# Antibody mutations against inorganic pyrophosphatase

The target is inorganic pyrophosphatase: MPNYLELPVGAKSPEVVNAVIEIPYQGRMKFEYDKQLEVFKLDRNLYSPVHYPGDYGFLPSTLGDDGDPLDVLVLVDEPSFPGCLQEVRPIGLMEMIDGGEGDEKILAVGCANPRFFDITDYKQIHPHKLKEIVHFFSTYKDLEGKTVEIRGWRDVDYAHEVIQKSIAAYKAKKAK

Starting antibody Fv, numbered sequentially along each chain: VH: QITLKESGPTLVKPTQTLTLTCTFSGFKGSFKYIHASWIRQPPGKALEWLASISRYDLKHYNPSLKSRLTVTKDTSKNQVVLTMTNMDPVDTATYYCARDMSNHFDYWGQGTLVTVSS VL: DIQMTQSPSSLSTSVGDRVTITCRASQDIKDWLAWYQQKPGKAPKLLIYDADDLASGVASRFSGSGSGTDFTFTISSLQPEDVATYFCQQAYNDPLTFGQGTKLEIK

Here is the predicted structure of the unmutated complex.
Amino acid sequence: MPNYLELPVGAKSPEVVNAVIEIPYQGRMKFEYDKQLEVFKLDRNLYSPVHYPGDYGFLPSTLGDDGDPLDVLVLVDEPSFPGCLQEVRPIGLMEMIDGGEGDEKILAVGCANPRFFDITDYKQIHPHKLKEIVHFFSTYKDLEGKTVEIRGWRDVDYAHEVIQKSIAAYKAKKAK
Amino acid sequence: QITLKESGPTLVKPTQTLTLTCTFSGFKGSFKYIHASWIRQPPGKALEWLASISRYDLKHYNPSLKSRLTVTKDTSKNQVVLTMTNMDPVDTATYYCARDMSNHFDYWGQGTLVTVSS
Amino acid sequence: DIQMTQSPSSLSTSVGDRVTITCRASQDIKDWLAWYQQKPGKAPKLLIYDADDLASGVASRFSGSGSGTDFTFTISSLQPEDVATYFCQQAYNDPLTFGQGTKLEIK
């Protein structure tokens, strides 16, 4: 069994990266990769009657400020499955604050999805879809008694910078 | 609540360099997550966006002024600094800093009028 | 650069009237448009972002609509404190650009 956290980020990063999906589009079951057990494990069901607005997971071989890999939401028409590896193009980033720390979500599209061939930046996504994503992440923990703050969207150049910094942080940690 | 305040000279001679400082206070969380922009308004005229700076020091400049502008961010002082070289009388304006939220500006400083004359 | 054209340039009307201001972009900016209120000697105040989203703490008599290139700002019932200059701003592409403003006065 491969360690999903150590899969390559992709040779064409940050423009094209690998995403490991944890939670399928429309899912309410919060799956997470457990690095000690090396399996995808149910963390919890969402309390709220809301569904993930895309395939949700992480970029392998990345390290954020919180010690976890960068999160990614992939816009898809059909749900995938936990452990699905997708080659994606980042198109932006949703900035949010959770527990006083930054919690950045990369927004991406599949490299092989013809619907998105012309999409290079989040500003080209239908505005209502972006509002649905913001609404989901701003409310999905409400019934758990938790709140998050959405700080808005950032463009693809910013997303690329975040990805590059996270790859460098991962490499630095692996070196010592 | 978040408060922004511009500081710097109010009178500058032609060809001199203008340096303006925007100091943030009253925000929640770390200043490193704040994105900021500088906007100016010549008397009686429209607002003109000058520059923006992000968390990772990613900078955007108005192309018409790019060669004259530098924006920096000092997280230890909660400050964003604008430098504009080779000032000219047409640069007379009120200069504002603002918090940048997806390219719109939800909190503004009070502004500082900068007059460029001999 | 994306040019933002406001109309009218000035408007004089009565308390309680419905006020409509338009903004036209020189190219498609989707819904990435903001509206600001600026009173004399003061900084702009954000009223509307993303074409139709009301900023926090802004009165419900203010609203926005439109997409693409044509946008509308509305005050449903004008109040005396609404005397100001109103600006639109496109948030789609650099350089970010503003309309030249609409000065609103009470008769």
């Amino acid at each position: 069994m491969p360690n999903y956290l150590e899969l390559p980020v992709g040779a064409k990063s940050p423009e094209v990266v690998n995403a490991v999906i944890e939670i399928p589009y429309q899912g309410r079951m919060k799956f997470e990769y457990d690095k000690q057990l090396e399996v995808f494990k149910l963390d919890r069901n969402l309390y709220s009657p809301v569904h993930y607005p895309g395939d949700y997971g992480f970029l392998p071989s990345t390290l954020g400020d919180d010690g976890d890999p960068l999160d990614v939401l992939v816009l898809v028409d059909e749900p995938s499955f936990p452990g699905c590896l997708q080659e994606v193009r980042p198109i932006g980033l949703m900035e949010m604050i959770d527990g006083g720390e930054g919690d950045e979500k990369i927004l991406a599209v599949g490299c092989a999805n013809p619907r998105f061939f012309d999409i290079t930046d989040y500003k080209q996504i239908h505005p209502h879809k972006l509002k649905e994503i913001v609404h989901f992440f701003s409310t999905y923990k409400d019934l758990e008694g938790k709140t998050v703050e959405i700080r808005g969207w950032r463009d693809v150049d910013y997303a690329h910078e975040v990805i590059q910094k996270s790859i460098a942080a991962y490499k630095a940690k692996k070196a010592k | 609540q978040i408060t922004l305040k511009e500081s710097g000279p109010t009178l500058v001679k032609p060809t001199q360099t203008l340096t303006l400082t925007c100091t943030f206070s009253g925000f929640k969380g770390s200043f490193k997550y704040i994105h900021a922009s500088w906007i100016r308004q010549p008397p009686g005229k429209a607002l003109e966006w000058l520059a923006s700076i992000s968390r990772y020091d990613l900078k955007h400049y108005n192309p018409s002024l790019k060669s004259r502008l530098t924006v920096t961010k000092d997280t230890s002082k909660n400050q964003v600094v604008l430098t504009m070289t080779n000032m000219d009388p047409v640069d007379t304006a009120t200069y504002y800093c603002a918090r940048d939220m997806s390219n719109h500006f939800d909190y503004w400083g009070q502004g500082t009028l900068v007059t460029v004359s001999s | 650069d994306i040019q933002m054209t406001q109309s009218p340039s000035s408007l004089s009307t009565s308390v309680g009237d419905r006020v409509t201001i338009t903004c036209r972009a020189s190219q498609d900016i989707k819904d990435w448009l903001a509206w600001y209120q600026q009173k004399p000697g003061k900084a702009p105040k954000l009223l509307i972002y993303d074409a139709d989203d009301l900023a926090s703490g802004v009165a419900s008599r203010f609203s926005g609509s439109g997409s693409g290139t044509d946008f509308t700002f509305t005050i449903s019932s004008l109040q005396p404190e609404d005397v100001a200059t109103y600006f639109c701003q496109q948030a789609y592409n650099d350089p970010l650009t503003f309309g030249q403003g609409t000065k609103l006065e009470i008769k």

All structures and changes in binding described here are computed, and none has been checked by measurement.

## The VH CDR-H2 and VL CDR-L3 loops

What happens with tyrosine in place of VH Arg55, which forms salt bridges with target Asp65 and Glu104?

Prediction: The variant is predicted to bind worse than the parent, meaning the best design so far. The tyrosine hydrogen-bonds to target Asp65 and rests against Glu104 and Tyr158, while VH Tyr56 loses contact with target Tyr158. The new contacts probably do not repay the lost ones.

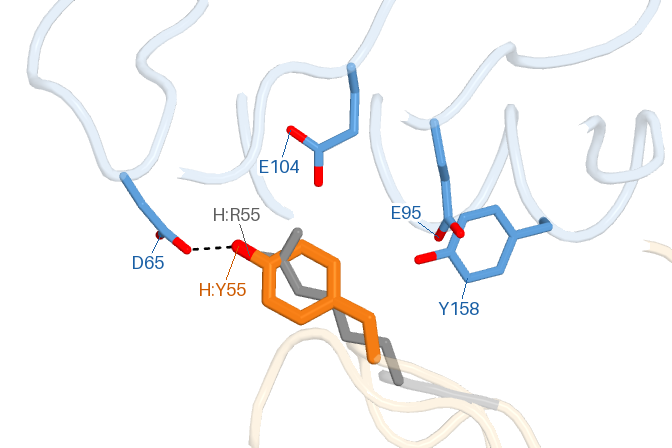
Tyrosine in place of VH Arg55 near target Asp65, Glu104 and Tyr158, with the old side chain gray, the new one orange and target residues blue. Only one of the repeated predictions is pictured each time, with dashes for its possible hydrogen bonds; a bond that most other predictions lack is treated as absent in the text.

VL Tyr92 lies against target Lys123 and hydrogen-bonds to it through the backbone. What does asparagine in its place do?

Prediction: Predicted binding is about the same, and the parent stays. The backbone bond survives, suggesting that the ring adds little. Elsewhere, VH Tyr33 gains a hydrogen bond to target Asp65, and VL Trp32 loses one to target Lys123.

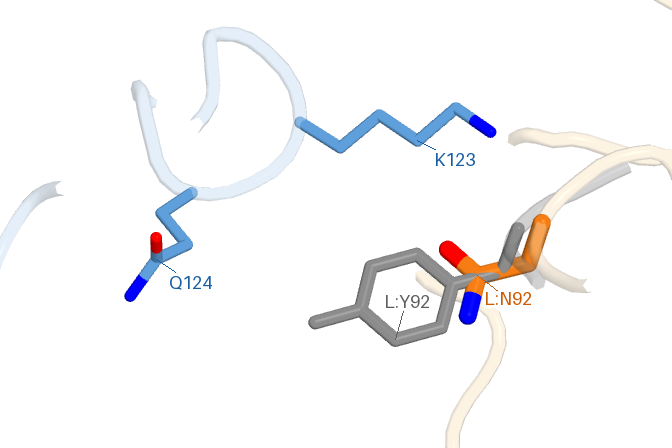
Asparagine in place of VL Tyr92, beside target Lys123 and Gln124.

## The CDR1 aromatics and neighbouring VH loops

VH Tyr33 covers target Ile97, Glu101 and Gly102 and hydrogen-bonds to that glycine's backbone. How does glutamate fare in its place?

Prediction: This variant is predicted to bind far worse and cannot be placed reliably on the target. A likely reason is that it removes a broad ring and brings negative charge to an acidic loop.

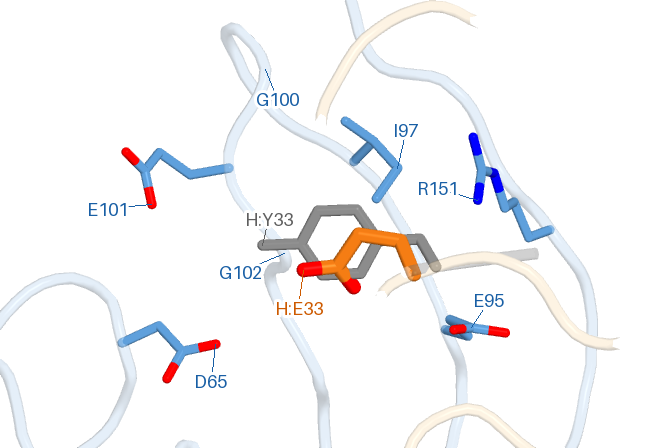
Glutamate in place of VH Tyr33, with target Ile97, Glu101 and Gly102.

What about aspartate in place of VL Lys30 and leucine in place of VL Trp32? The lysine only grazes target Lys123, while the tryptophan meets target Tyr122, Lys123 and Leu130 and hydrogen-bonds to the Lys123 backbone.

Prediction: Far worse binding is predicted, with no dependable model of the complex. Losing the tryptophan's flat surface is a plausible cause, but the charge reversal may also contribute.

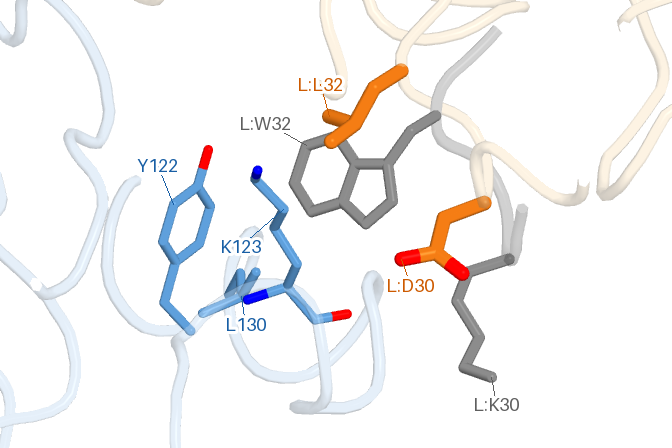
Aspartate in place of VL Lys30 and leucine in place of VL Trp32, with target Tyr122, Lys123 and Leu130.

VH Ser54 touches target Tyr158, and VH Ser102 hydrogen-bonds to the backbone of target Trp153. What follows from tryptophan in place of each?

Prediction: The antibody is predicted to bind far worse, and its position becomes uncertain. One or both sites may lack room for so large a ring.

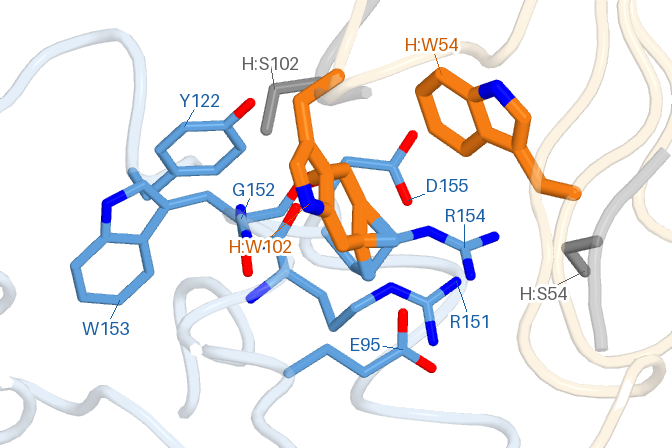
Tryptophans in place of VH Ser54 and Ser102, with target Arg151, Trp153 and Arg154.

What if arginine in place of VH Tyr33 accompanies phenylalanine in place of VH Leu58? The tyrosine sits on the target's Gly102 loop, and the leucine on target Asp157 and Tyr158.

Prediction: This pair is predicted to bind far worse, leaving the starting design as the parent. There are no trustworthy contacts to inspect, though the earlier glutamate variant makes the loss of VH Tyr33 the likelier cause.

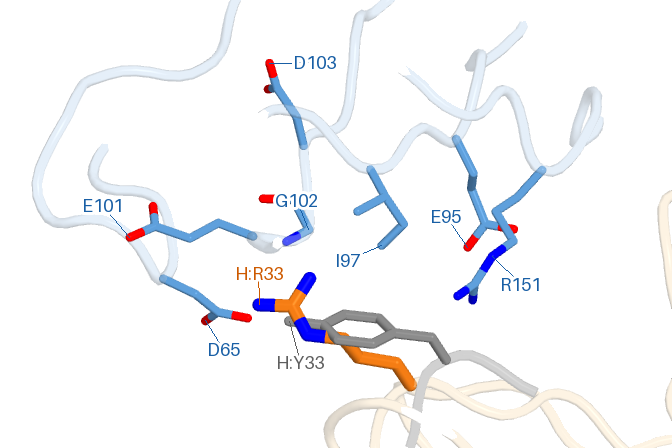
Arginine in place of VH Tyr33, with target Asp65, Ile97 and Gly102.

## The VH surface facing target Glu95 and Tyr158

How does tryptophan in place of VH Arg55 combine with phenylalanine in place of VH Leu58? The arginine pairs with target Asp65 and Glu104, and the leucine touches target Asp157 and Tyr158.

Prediction: The variant is predicted to bind better and becomes the parent. VH Trp55 lies across target Glu95, Ile97 and Gly102, while VH Phe58 meets Tyr158, Glu161 and Val162 on a target helix. VL Asn93 gains a hydrogen bond to target Lys123, although VH His35 loses its bond to target Glu95, and both it and VH Tyr56 leave target Tyr158. Broader packing apparently outweighs the lost salt bridges, but neither mutation can be credited alone.

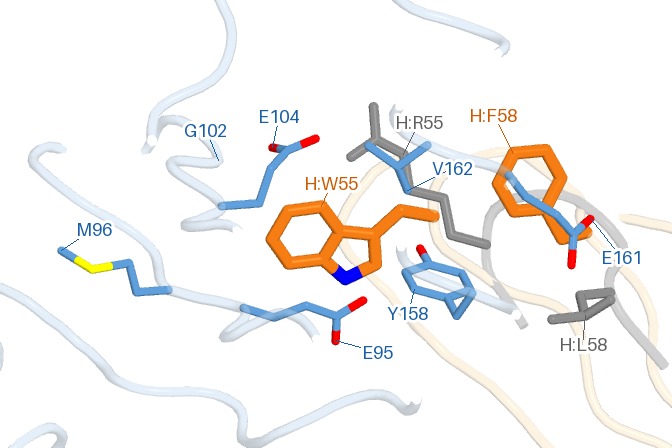
Tryptophan in place of VH Arg55 and phenylalanine in place of VH Leu58, with target Glu95, Gly102, Tyr158 and Val162.

VH His35 touches and hydrogen-bonds to target Arg154, and VH Met101 leans on target Arg151. What comes of arginine in place of the histidine and isoleucine in place of the methionine?

Prediction: The result is predicted to bind worse, so neither is kept. VH Ile101 maintains the contact with target Arg151. VH Arg35 forms a salt bridge with target Glu95 but also sits against target Arg154, where repulsion may outweigh that gain.

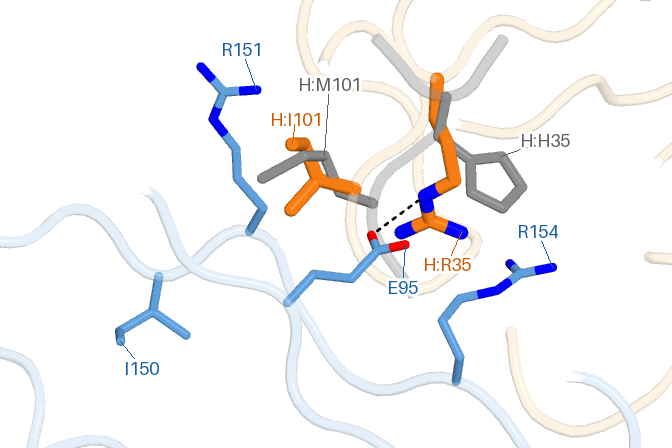
Arginine in place of VH His35 and isoleucine in place of VH Met101, with target Glu95, Arg151 and Arg154.

What about glutamate in place of VH Tyr33 with asparagine in place of VL Asp52? In this parent, the tyrosine adds hydrogen bonds with target Glu101 and Arg151 to its earlier contacts, and the aspartate pairs with target Lys131.

Prediction: Binding is predicted to be far worse, and no reliable arrangement emerges. The glutamate mutation did similar damage alone, so it could explain this result, leaving the salt bridge's value unclear.

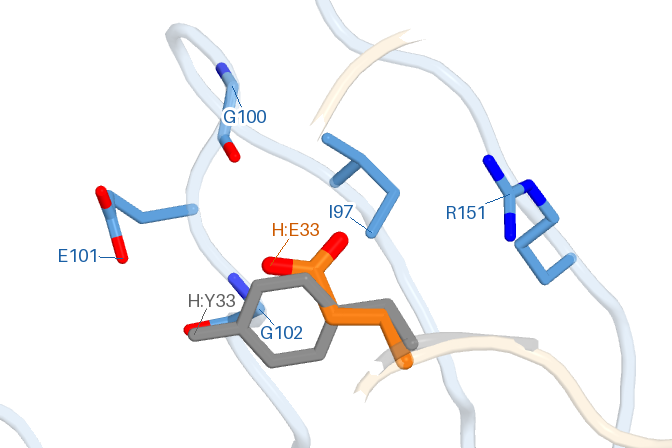
Glutamate in place of VH Tyr33, overlaid on the parent's pose, with target Ile97, Glu101 and Arg151.

VH Trp55 covers target Glu95, Ile97 and Gly102, and VH Phe58 covers target Tyr158, Glu161 and Val162. What do tyrosine in place of the first and histidine in place of the second do?

Prediction: With both, the antibody is predicted to bind far worse and has no clear placement. Smaller or more polar rings may fill these surfaces poorly, suggesting that being aromatic is not enough.

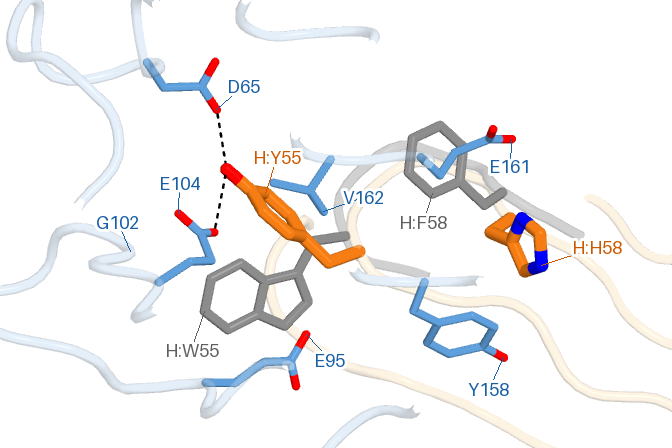
Tyrosine in place of VH Trp55 and histidine in place of VH Phe58, with target Glu95, Gly102 and Tyr158.

## CDR-H3 and the CDR1 loops

What happens with arginine in place of VH Tyr33 and isoleucine in place of VH Ser102? The tyrosine holds the target's Gly102 loop, while the serine touches target Gly152 and bonds to the Trp153 backbone.

Prediction: The variant is predicted to bind worse and is set aside. VH Arg33 forms salt bridges with target Asp65 and Glu104, and VH Ile102 contacts target Glu95 and the strand from Arg151 to Arg154. However, VH Asp100 loses its salt bridge and backbone hydrogen bond to target Arg154, and VH His35 shifts its packing to target Arg151. These disruptions and the missing tyrosine ring probably cost more than the new contacts supply.

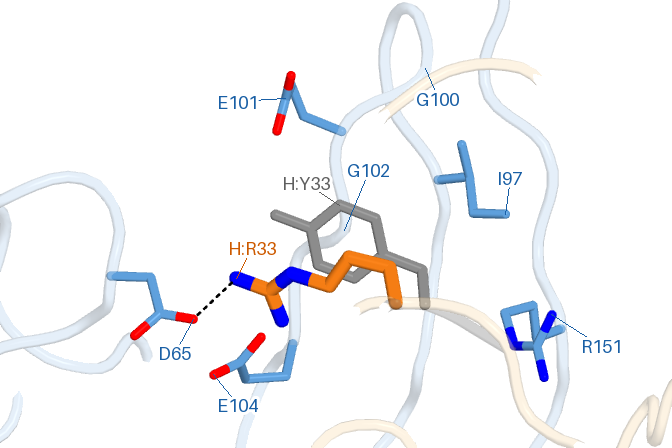
Arginine in place of VH Tyr33, with target Asp65, Gly102 and Glu104.

How does isoleucine in place of VH Met101 fare alongside phenylalanine in place of VL Trp32? The methionine rests on target Arg151, and the tryptophan on target Tyr122, Lys123 and Leu130.

Prediction: This combination is predicted to bind better, and both mutations pass into the parent. VH Ile101 still meets target Arg151, while VL Phe32 keeps target Tyr122 and Lys123 but gives up Leu130. The contacts do not explain the gain. Since isoleucine is tolerated here, VH Arg35 looks the likelier problem in their earlier pairing.

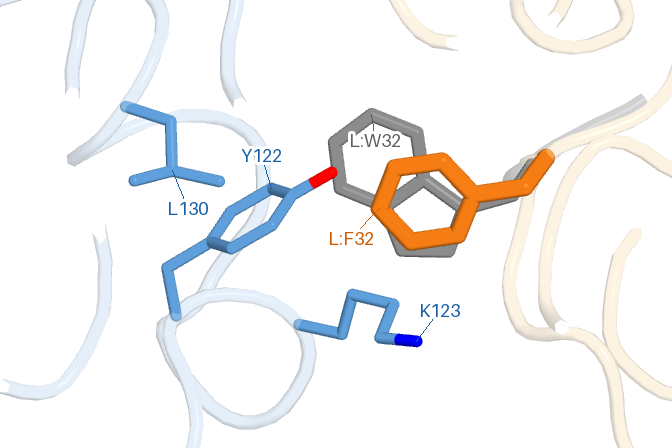
Phenylalanine in place of VL Trp32, with target Tyr122, Lys123 and Leu130.

What does phenylalanine do in place of VH His35, which lies against target Arg154 and hydrogen-bonds to it?

Prediction: Better binding is predicted, and this variant becomes the parent. The ring gives up the hydrogen bond but packs against both target Arg154 and Tyr158, and VH His60 gains a hydrogen bond to target Glu161. An uncharged, nonpolar ring seems to suit this spot better than polar histidine or positive arginine.

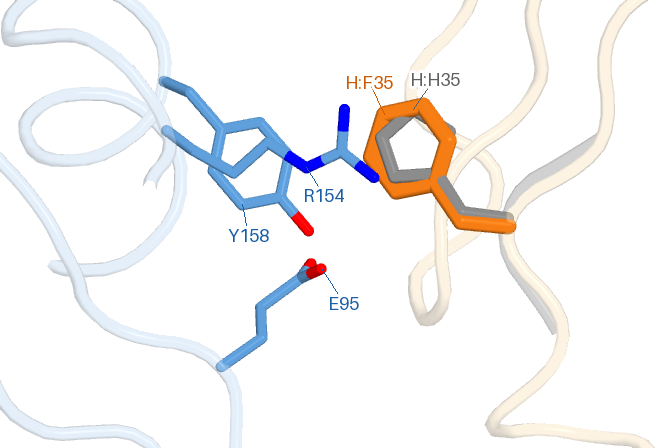
Phenylalanine in place of VH His35, with target Glu95, Arg154 and Tyr158.

## Around VH position 55

What follows from valine in place of VH Trp55 and histidine in place of VH Arg99? The tryptophan spans target Glu95, Ile97 and Gly102, while the arginine sits near the like charge of target Arg151.

Prediction: The variant is predicted to bind far worse. VH Val55 only brushes target Glu95 and Tyr158, and VH His99 scarcely reaches target Arg151. Lost packing probably overwhelms any relief from repulsion.

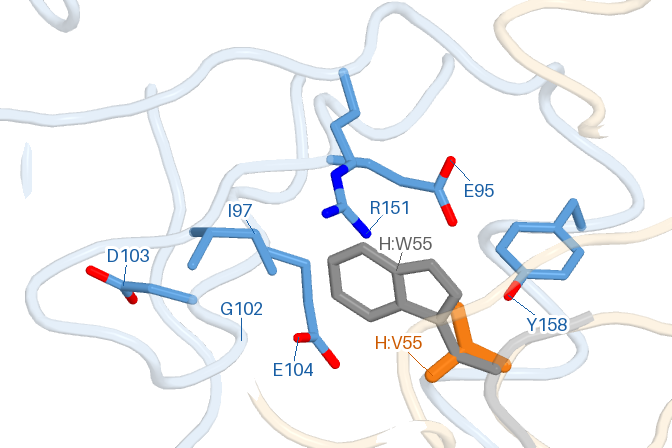
Valine in place of VH Trp55, with target Glu95, Ile97, Gly102 and Tyr158.

What about isoleucine in place of VH Ser54, which touches target Tyr158, with tyrosine in place of VH Trp55, which covers the patch around target Ile97?

Prediction: This pair is predicted to bind far worse, with no credible bound structure, and the parent stays. Every variant with tyrosine at VH 55 falls behind its parent, which points to that mutation, though crowding at VH 54 may contribute.

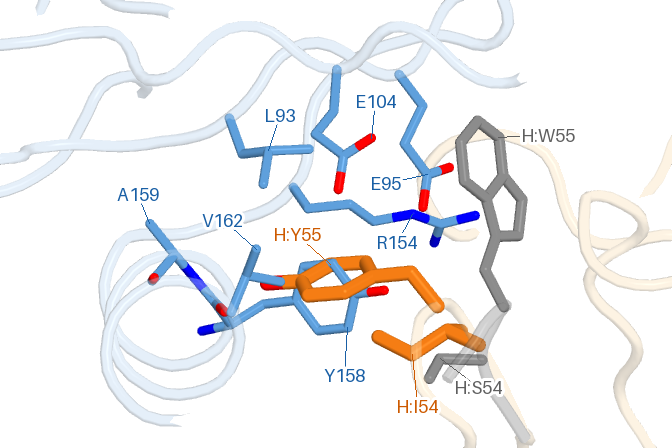
Isoleucine in place of VH Ser54 and tyrosine in place of VH Trp55, overlaid on the parent's pose, with target Glu95, Glu104 and Tyr158.

## The whole interface

The best design overall carries VH Phe35, Trp55, Phe58 and Ile101 with VL Phe32. It is predicted to bind far better than the start, with a confidently modelled interface.

Its sequence: VH: QITLKESGPTLVKPTQTLTLTCTFSGFKGSFKYIFASWIRQPPGKALEWLASISWYDFKHYNPSLKSRLTVTKDTSKNQVVLTMTNMDPVDTATYYCARDISNHFDYWGQGTLVTVSS VL: DIQMTQSPSSLSTSVGDRVTITCRASQDIKDFLAWYQQKPGKAPKLLIYDADDLASGVASRFSGSGSGTDFTFTISSLQPEDVATYFCQQAYNDPLTFGQGTKLEIK

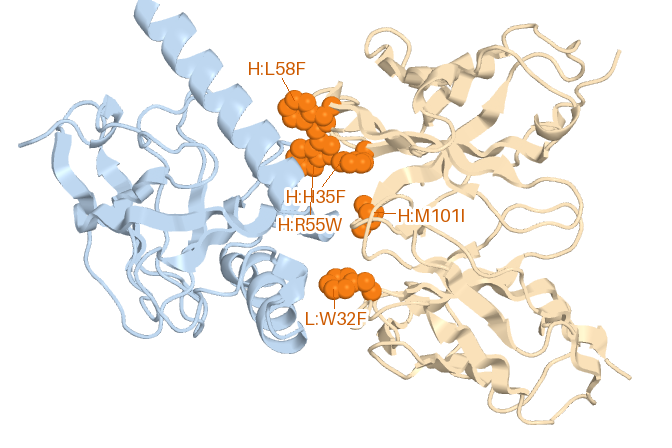
The final complex, with the target pale blue, the binder pale orange and side chains that differ from the start as orange spheres.

The predictions favor an aromatic VH surface: Tyr33 and Trp55 over target Ile97 and Gly102, Phe35 against target Arg154 and Tyr158, and Phe58 along the target helix from Tyr158 to Lys165. Single mutations support VH Tyr33 and Phe35, whereas VH Trp55 and Phe58 are supported as a pair. So are VH Ile101, on target Arg151, and VL Phe32, on target Tyr122 and Lys123.

Around these, the favored design keeps small serines at VH 54 and 102, and salt bridges from VH Lys32 to target Asp65, VH Asp100 to target Arg154, and VL Asp53 to target Lys131. VL 92 appears more tolerant, probably because it bonds through its backbone.

The predictions disfavor either charge at VH 33 and tyrosine at VH 55. Paired mutations also argue against arginine at VH 35, valine at VH 55, histidine at VH 58, leucine at VL 32 and added bulk at the two serines. On this target, they generally favor well-fitted rings over extra salt bridges.